# A minibinder on the helical face of a DUF2384 protein

The binder covered a mostly helical surface of a DUF2384 domain-containing protein from Verrucomicrobiaceae, where a hydrophobic patch lies between polar and charged rims. All structures and binding effects described here were inferred by computation, and none was observed experimentally.

Target sequence: MDHWLEVLRHFGLKASAAAGSSFRQVREAMRLGVPRGAFEQLRADLGVSTEELAEILGIPTRTLARRTERFKPDESERLLRVGSVVAKAADVLEDPVAARRWMTQPKRALGGLTPLRCCDTEIGAREVEALLGRIEHGVFS

Starting minibinder, 63 residues: MSEKYKGFSKFMLVILLFYFKLALLVYKEAGDNSERTKRIIKFLEEQIEEIEEAIKEKKEEMQ

The predicted pose of the binder on its target:
């Protein structure tokens, strides 16, 4: 939560008072915890197994079984990290199917890892975002 | 387009859009039929539309 909350706080500092009010509602919703349905939607979007996504998120299988309604804050932050990278990929590639394929195929620029695998850490997710930025601006990896 | 999103890069708007849509899901799945929750949902839907328009405008500026 701290990484994305810091990003949201930064946006609030640059936005008008009305935009700041908008961020409060988002922040309050994130404090409640990301719902189980968001995990299932992300898994379906990526075309991976429950076990594979749980591994990327660092959520043990036994713990995942207990998350019938909502995730804890740290689990929610990791899900948001992956989800935001997928959203960025879909925007850059202008095609959700292309984004799914891109996220799950090994990349030389990522040392042979898939972009999805790299998102198991904050640093790896930042590298994936940087790679997407280079693609958007016409610089190949 | 709303003034509140003019100062954001396209990258930041895409991230905000993801977060606002997820917040909307949170309130819809809460199962709360209160008037407060209905107003929050409507407010979030309005913000999502504004952010989507701002993203469209940023894409046009890049062309």
């Amino acid at each position: 939560m701290d990484h994305w909350l810091e990003v949201l706080r930064h946006f609030g500092l640059k936005a008008s008072a009305a935009a700041g009010s908008s961020f409060r509602q988002v922040r309050e919703a994130m404090r409640l915890g990301v719902p189980r349905g968001a995990f299932e939607q992300l898994r379906a979007d990526l075309g991976v197994s429950t076990e594979e996504l749980a591994e990327i998120l660092g959520i043990p299988t036994r713990t995942l079984a207990r998350r019938t309604e909502r995730f804890k804050p740290d689990e929610s932050e990791r899900l948001l990290r992956v989800g935001s990278v997928v959203a960025k990929a879909a925007d850059v590639l202008e095609d959700p199917v292309a984004a799914r394929r891109w996220m799950t195929q090994p990349k030389r620029a990522l040392g042979g890892l898939t972009p999805l695998r790299c998102c198991d850490t904050e640093i790896g997710a930042r590298e994936v975002e940087a790679l997407l930025g280079r693609i958007e601006h016409g610089v190949f990896s | 387009m709303s003034e509140k999103y003019k100062g954001f890069s396209k990258f930041m708007l895409v991230i905000l859009l993801f977060y606002f849509k997820l917040a909307l899901l949170v309130y819809k799945e809460a199962g709360d039929n209160s008037e407060r929750t209905k107003r929050i949902i409507k407010f979030l839907e309005e913000q999502i539309e504004e952010i989507e328009e701002a993203i469209k405008e940023k894409k046009e500026e890049m062309q």

The binder's first helix lay across target Phe23, Val26, Met30 and Leu80, reaching Asp91 and Glu136 at one end and the Pro35 loop at the other. Its second helix passed target Ser22 and Gln25. Each round modified the incumbent, the best design up to that point.

## The flanks of the hydrophobic patch

In round 1, Leu25Gly + Tyr27Phe was predicted to bind worse than the starting design and was dropped. In the first helix, Leu25 had rested against target Pro35 and Ala38, and Tyr27 against target Ala29. The variant could not be placed reliably. Glycine removes a packing side chain and tends to destabilize helices, though the missing tyrosine hydroxyl may also have mattered.

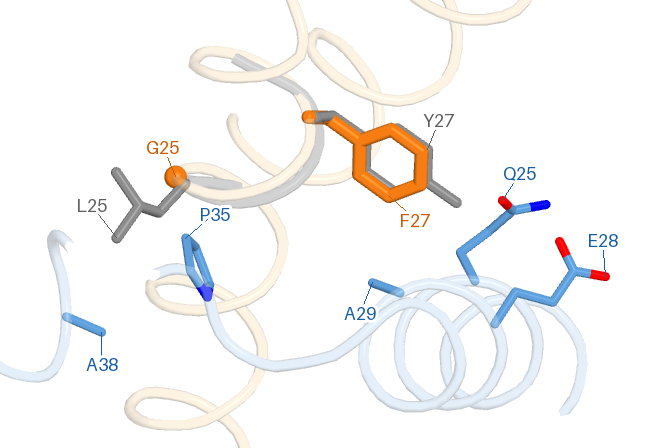
Leu25Gly + Tyr27Phe overlaid on the earlier pose, with old side chains gray, new ones orange, and target residues, including Ala29, Pro35 and Ala38, blue. Dashes in these pictures mark polar contacts in a single prediction; the text follows the consensus of the predictions, so the two can differ.

Round 2, Met12Phe + Phe43Glu, was strongly favored by the calculation and became the incumbent. Binder Met12 had touched target Phe11, and the new ring also reached target Lys14 and Ala15. On the second helix, Phe43 had lain against target Ser22 and Gln25, whereas glutamate found no lasting partner. Broader packing at position 12 or removal of a hydrophobic ring from a polar rim could explain the gain.

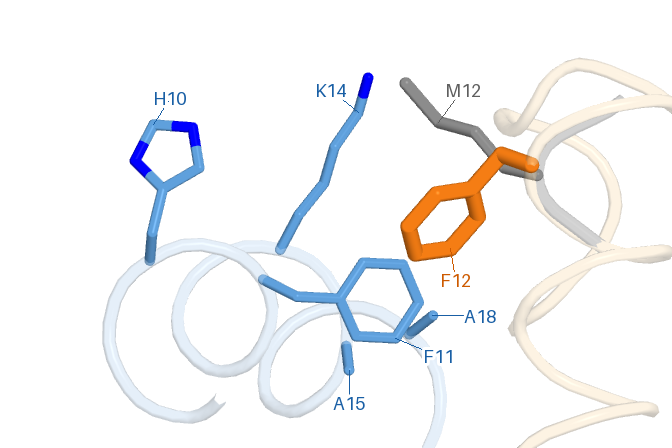
Met12Phe beside target Phe11, Lys14 and Ala15.

## The central patch and adjoining loop

Phe20Arg, in round 3, was predicted to be severely deleterious and was discarded. From the middle of the first helix, Phe20 had covered target Ala19, Ser22, Phe23 and Val26. No dependable complex emerged with arginine, probably because it brought a charge to a largely nonpolar site while removing the aromatic packing.

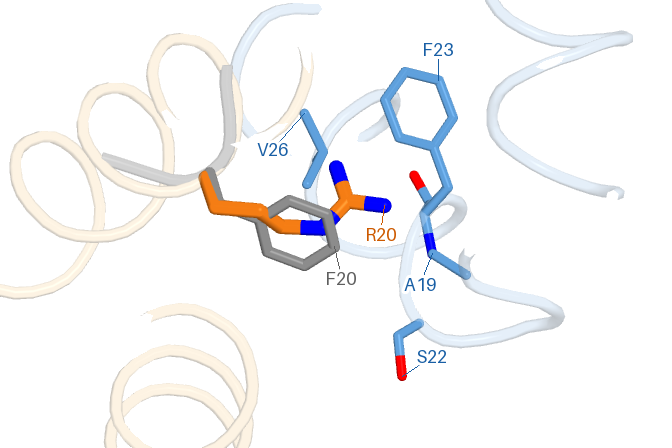
Phe20Arg superimposed on the earlier pose near target Ala19, Ser22, Phe23 and Val26.

Round 4 tried Leu22Tyr + Leu44Val, which the model rated far less likely to bind, so the incumbent stayed. Binder Leu22 had sat against target Met30, while Leu44 on the second helix only grazed target Gln25 and Val26. The variant's placement was uncertain. Tyrosine may have been too large or polar for the site, and valine may have weakened the second helix.

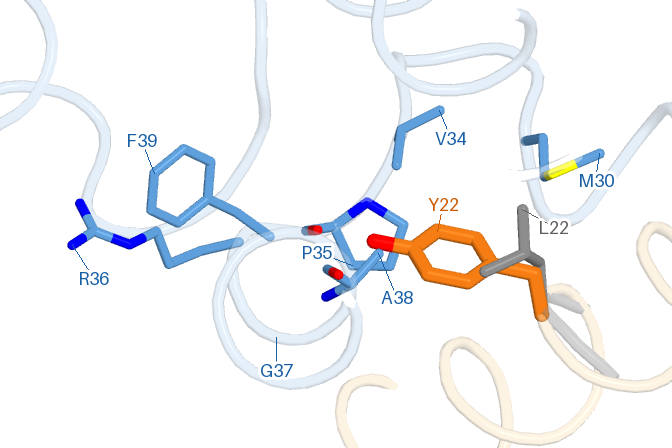
Leu22Tyr laid over the earlier pose among target Met30, Val34, Pro35 and Ala38.

Val26Leu was predicted to bind much worse in round 5 and was rejected. Late in the first helix, valine had fitted against target Ala29 and Pro35, but leucine yielded no convincing arrangement. Since both are hydrophobic, the likely problem was shape, with the longer side chain crowding the target loop.

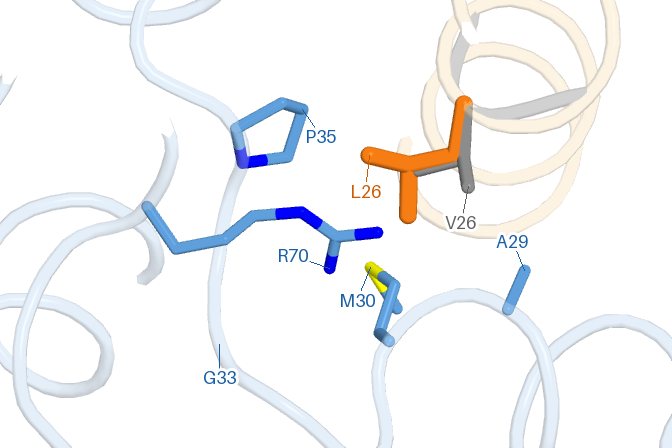
Val26Leu overlaid on the earlier pose beside target Ala29, Pro35 and Arg70.

## The amino-terminal contacts and charged rim

The calculation strongly disfavored Lys4Arg + Tyr5Phe in round 6, and neither substitution was kept. In the binder's opening loop, Lys4 had brushed target Ala18 and Ala19, and Tyr5 had leaned on Ala18. The variant had no well-defined binding position. These light contacts do not explain so large an effect from conservative changes.

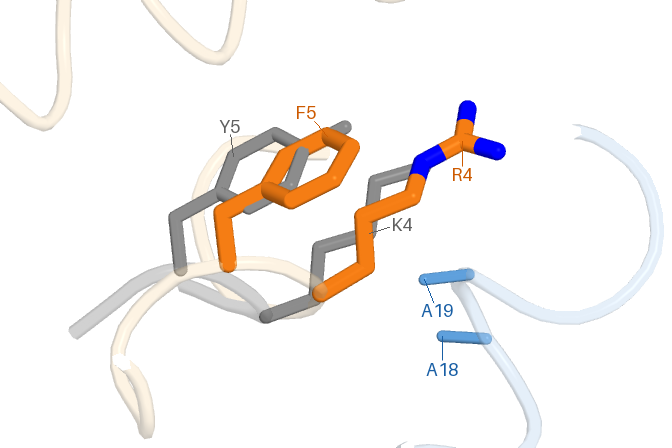
Lys4Arg + Tyr5Phe near target Ala18 and Ala19.

Round 7, Lys10Arg + Leu25Met, was predicted to bind better and was carried forward. Early in the first helix, arginine preserved lysine's salt bridges to target Asp91 and Glu136. Methionine kept the incumbent's contacts with target Gly37 and Ala38 and added Pro35, although binder Met62 lost target Glu136. The flexible side chain at position 25 may have followed the loop more closely, but its share of the gain was not isolated.

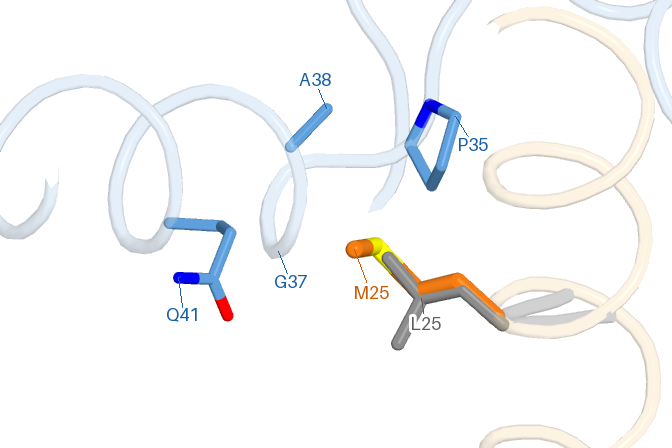
Leu25Met beside target Pro35, Gly37, Ala38 and Gln41.

Arg10Tyr + Ala23Leu, in round 8, was far less likely to bind according to the model and was set aside. Arg10 had paired with target Asp91 and Glu136, and binder Ala23 had sat against target Val26. No trustworthy placement was found. Tyrosine cannot replace the salt bridges, and leucine may have overfilled the space that alanine occupied; either could account for the loss.

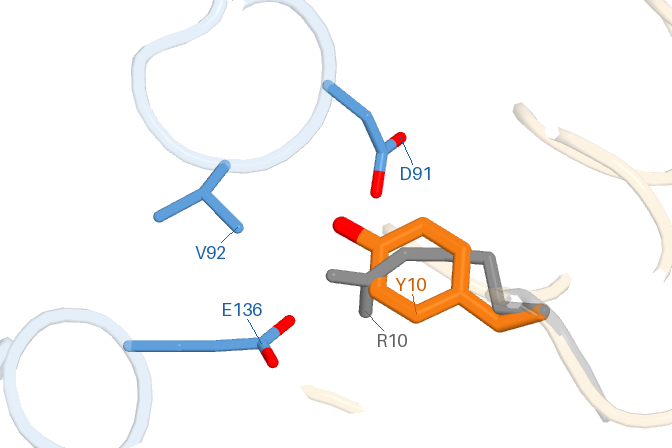
Arg10Tyr superimposed on the earlier pose near target Asp91, Val92 and Glu136.

In round 9, Phe11Ser was predicted to be beneficial and entered the incumbent. The binder's phenylalanine had lain against target Lys88, Val92 and Glu136, whereas serine formed a hydrogen bond to Lys88. Farther along the helix, Phe18 gained target Ala87 and Leu22 gained target Val34 and Leu79, while binder Ile15 and Leu16 lost some packing. A small polar residue apparently suited this charged rim and may have let the helix settle differently on the patch.

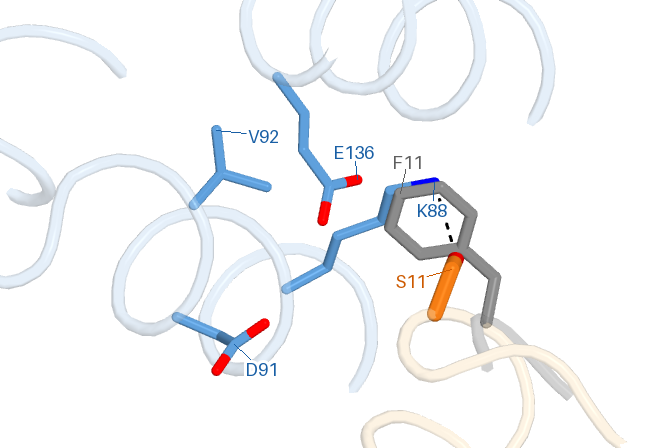
Phe11Ser among target Lys88, Asp91, Val92 and Glu136.

## The polar rim, loop edge and periphery

Round 10, Ala30Ser + Glu43Ile, was predicted to be roughly neutral and was not adopted. At the end of the first helix, serine skimmed target Arg70 as alanine had. Glu43 had only grazed target Ser21 and Ser22, and isoleucine did the same with Ser22. Neither position engaged firmly, which fits the outcome, and new contacts from binder Phe8 and Ser11 brought no evident benefit.

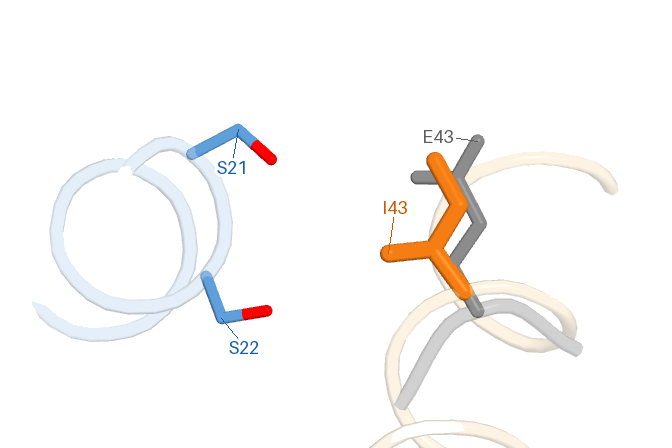
Glu43Ile near target Ser21 and Ser22.

Val26Thr + Glu43Asn was favored by the calculation in round 11 and replaced the incumbent. Binder Val26 had contacted target Ala29, Leu32 and Val34, with a backbone hydrogen bond to Arg70; the similarly sized threonine retained only Ala29. Asparagine, however, formed hydrogen bonds to target Ser22 and Gln25, where glutamate had hardly engaged. Matching an amide to these polar side chains is a plausible source of the gain, though neither substitution was tested alone.

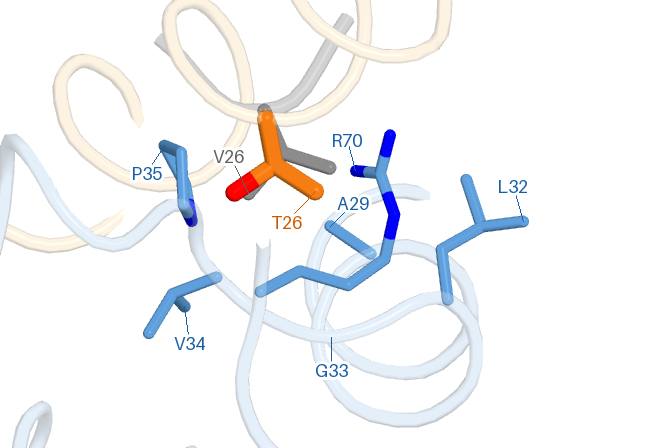
Val26Thr beside target Ala29, Leu32, Val34 and Arg70.

In round 12, Ile40Ala + Ala54Val left predicted binding about the same, and the incumbent stood. Both positions lay in the second helix. Alanine at 40 still touched target Gln25, and position 54 had no persistent partner before or after, suggesting that the interface depended little on bulk at either site.

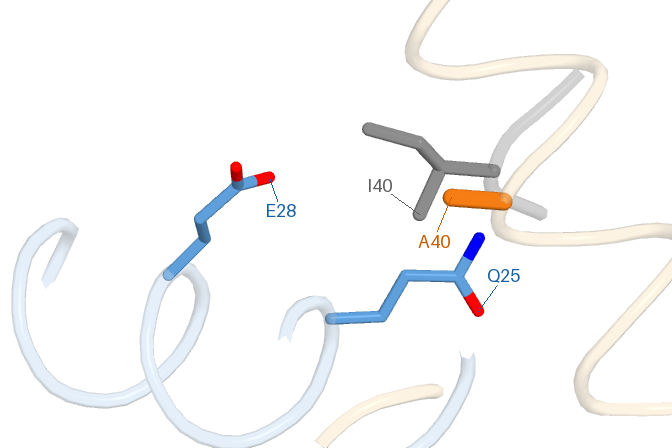
Ile40Ala near target Gln25 and Glu28.

Thr26Trp, in round 13, was predicted to be highly deleterious and was discarded. Tryptophan kept target Ala29 and reached Pro35 and Arg70, but in the center binder Phe18 lost target Ala87 and Tyr19 lost target Ser84. Contacts near the binder's amino terminus also shifted. Together with the leucine result, this suggested a size limit at position 26, where extra local contact may come at the expense of the whole helix's fit.

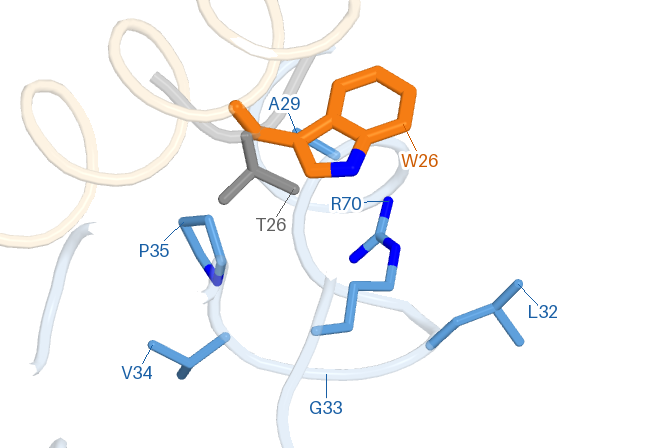
Thr26Trp beside target Ala29, Pro35 and Arg70.

The calculation was essentially indifferent to Lys6Arg + Thr37Val in round 14, so the pair was not retained. Neither position 6 in the opening loop nor position 37 in the second helix held on to the target in either design. Binder Tyr27 picked up packing with target Glu28, to no apparent advantage.

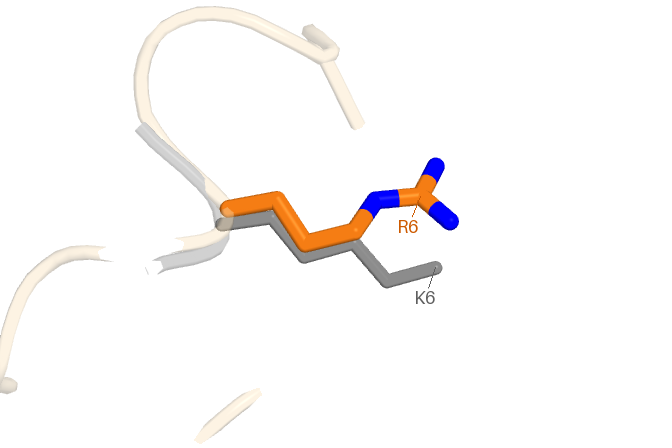
Lys6Arg, with no target residue near enough to be drawn.

## The middle and end of the first helix

Round 15, Phe20Tyr + Ala30Leu, was predicted to bind about as well as the incumbent, which stayed. Tyrosine preserved the ring's contacts with target Ser22 and Val26, consistent with a site that accepts aromatic side chains. Leu30 reached target Leu32, where alanine had only brushed Arg70, while binder Tyr19 lost target Ser84. Small gains and losses may have offset each other.

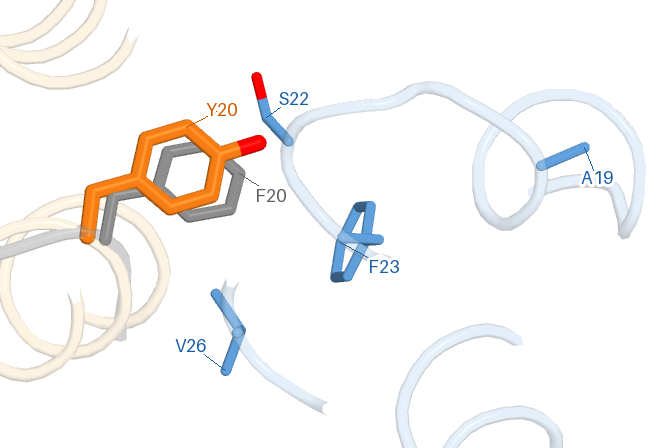
Phe20Tyr beside target Ala19, Ser22, Phe23 and Val26.

Phe20Tyr + Leu22Val was disfavored by the calculation in round 16 and was dropped. Tyr20 again kept target Ser22 and Val26. Binder Leu22 had spanned target Met30, Val34, Leu79 and Leu80, but the shorter valine reached only Val34 and Leu80. Because Phe20Tyr had appeared in a neutral pair, lost packing at position 22 was the likelier cause.

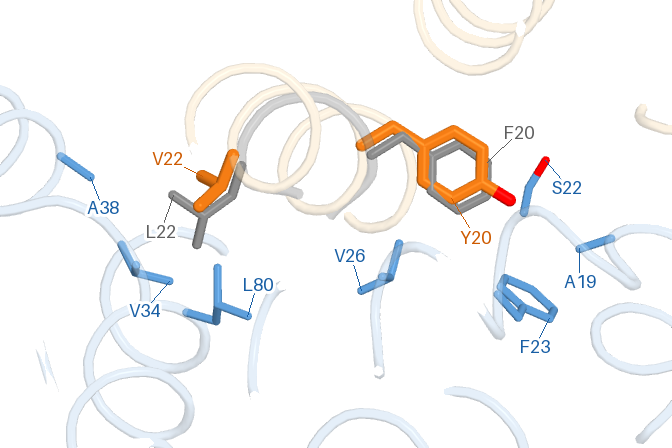
Phe20Tyr + Leu22Val among target Ser22, Val26, Val34 and Leu80.

## The whole interface

The best design was the one formed in round 11, differing from the start by Lys10Arg + Phe11Ser + Met12Phe + Leu25Met + Val26Thr + Phe43Asn. It was predicted to bind far better than the starting design, and its interface was modelled with confidence.

Final sequence: MSEKYKGFSRSFLVILLFYFKLALMTYKEAGDNSERTKRIIKNLEEQIEEIEEAIKEKKEEMQ

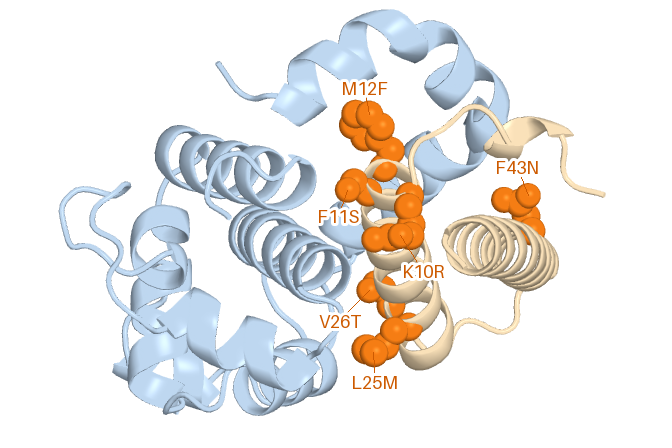
The whole final complex, with the target pale blue, the binder pale orange, and side chains that differ from the start shown as orange spheres.

The predictions favor a binder with a hydrophobic center: Phe18 and Tyr19 against target Leu80 and Ser84, an aromatic ring at 20 over target Val26, and leucine at 22 reaching target Met30, Val34, Leu79 and Leu80. Beside the target loop, they favor a compact valine or threonine at 26 and a packing side chain such as methionine at 25. Phenylalanine at 12 accompanied the largest gain, although it was not among the final design's steady contacts.

At the rims, the predictions favor polar partners: a positive charge at 10 for target Asp91, a small serine at 11 near target Lys88, and asparagine at 43 for target Ser22 and Gln25. Single substitutions argue most clearly against arginine at 20 and larger side chains at 26. Paired substitutions also caution against resizing Leu22, enlarging Ala23, putting glycine at 25 or removing the charge at 10.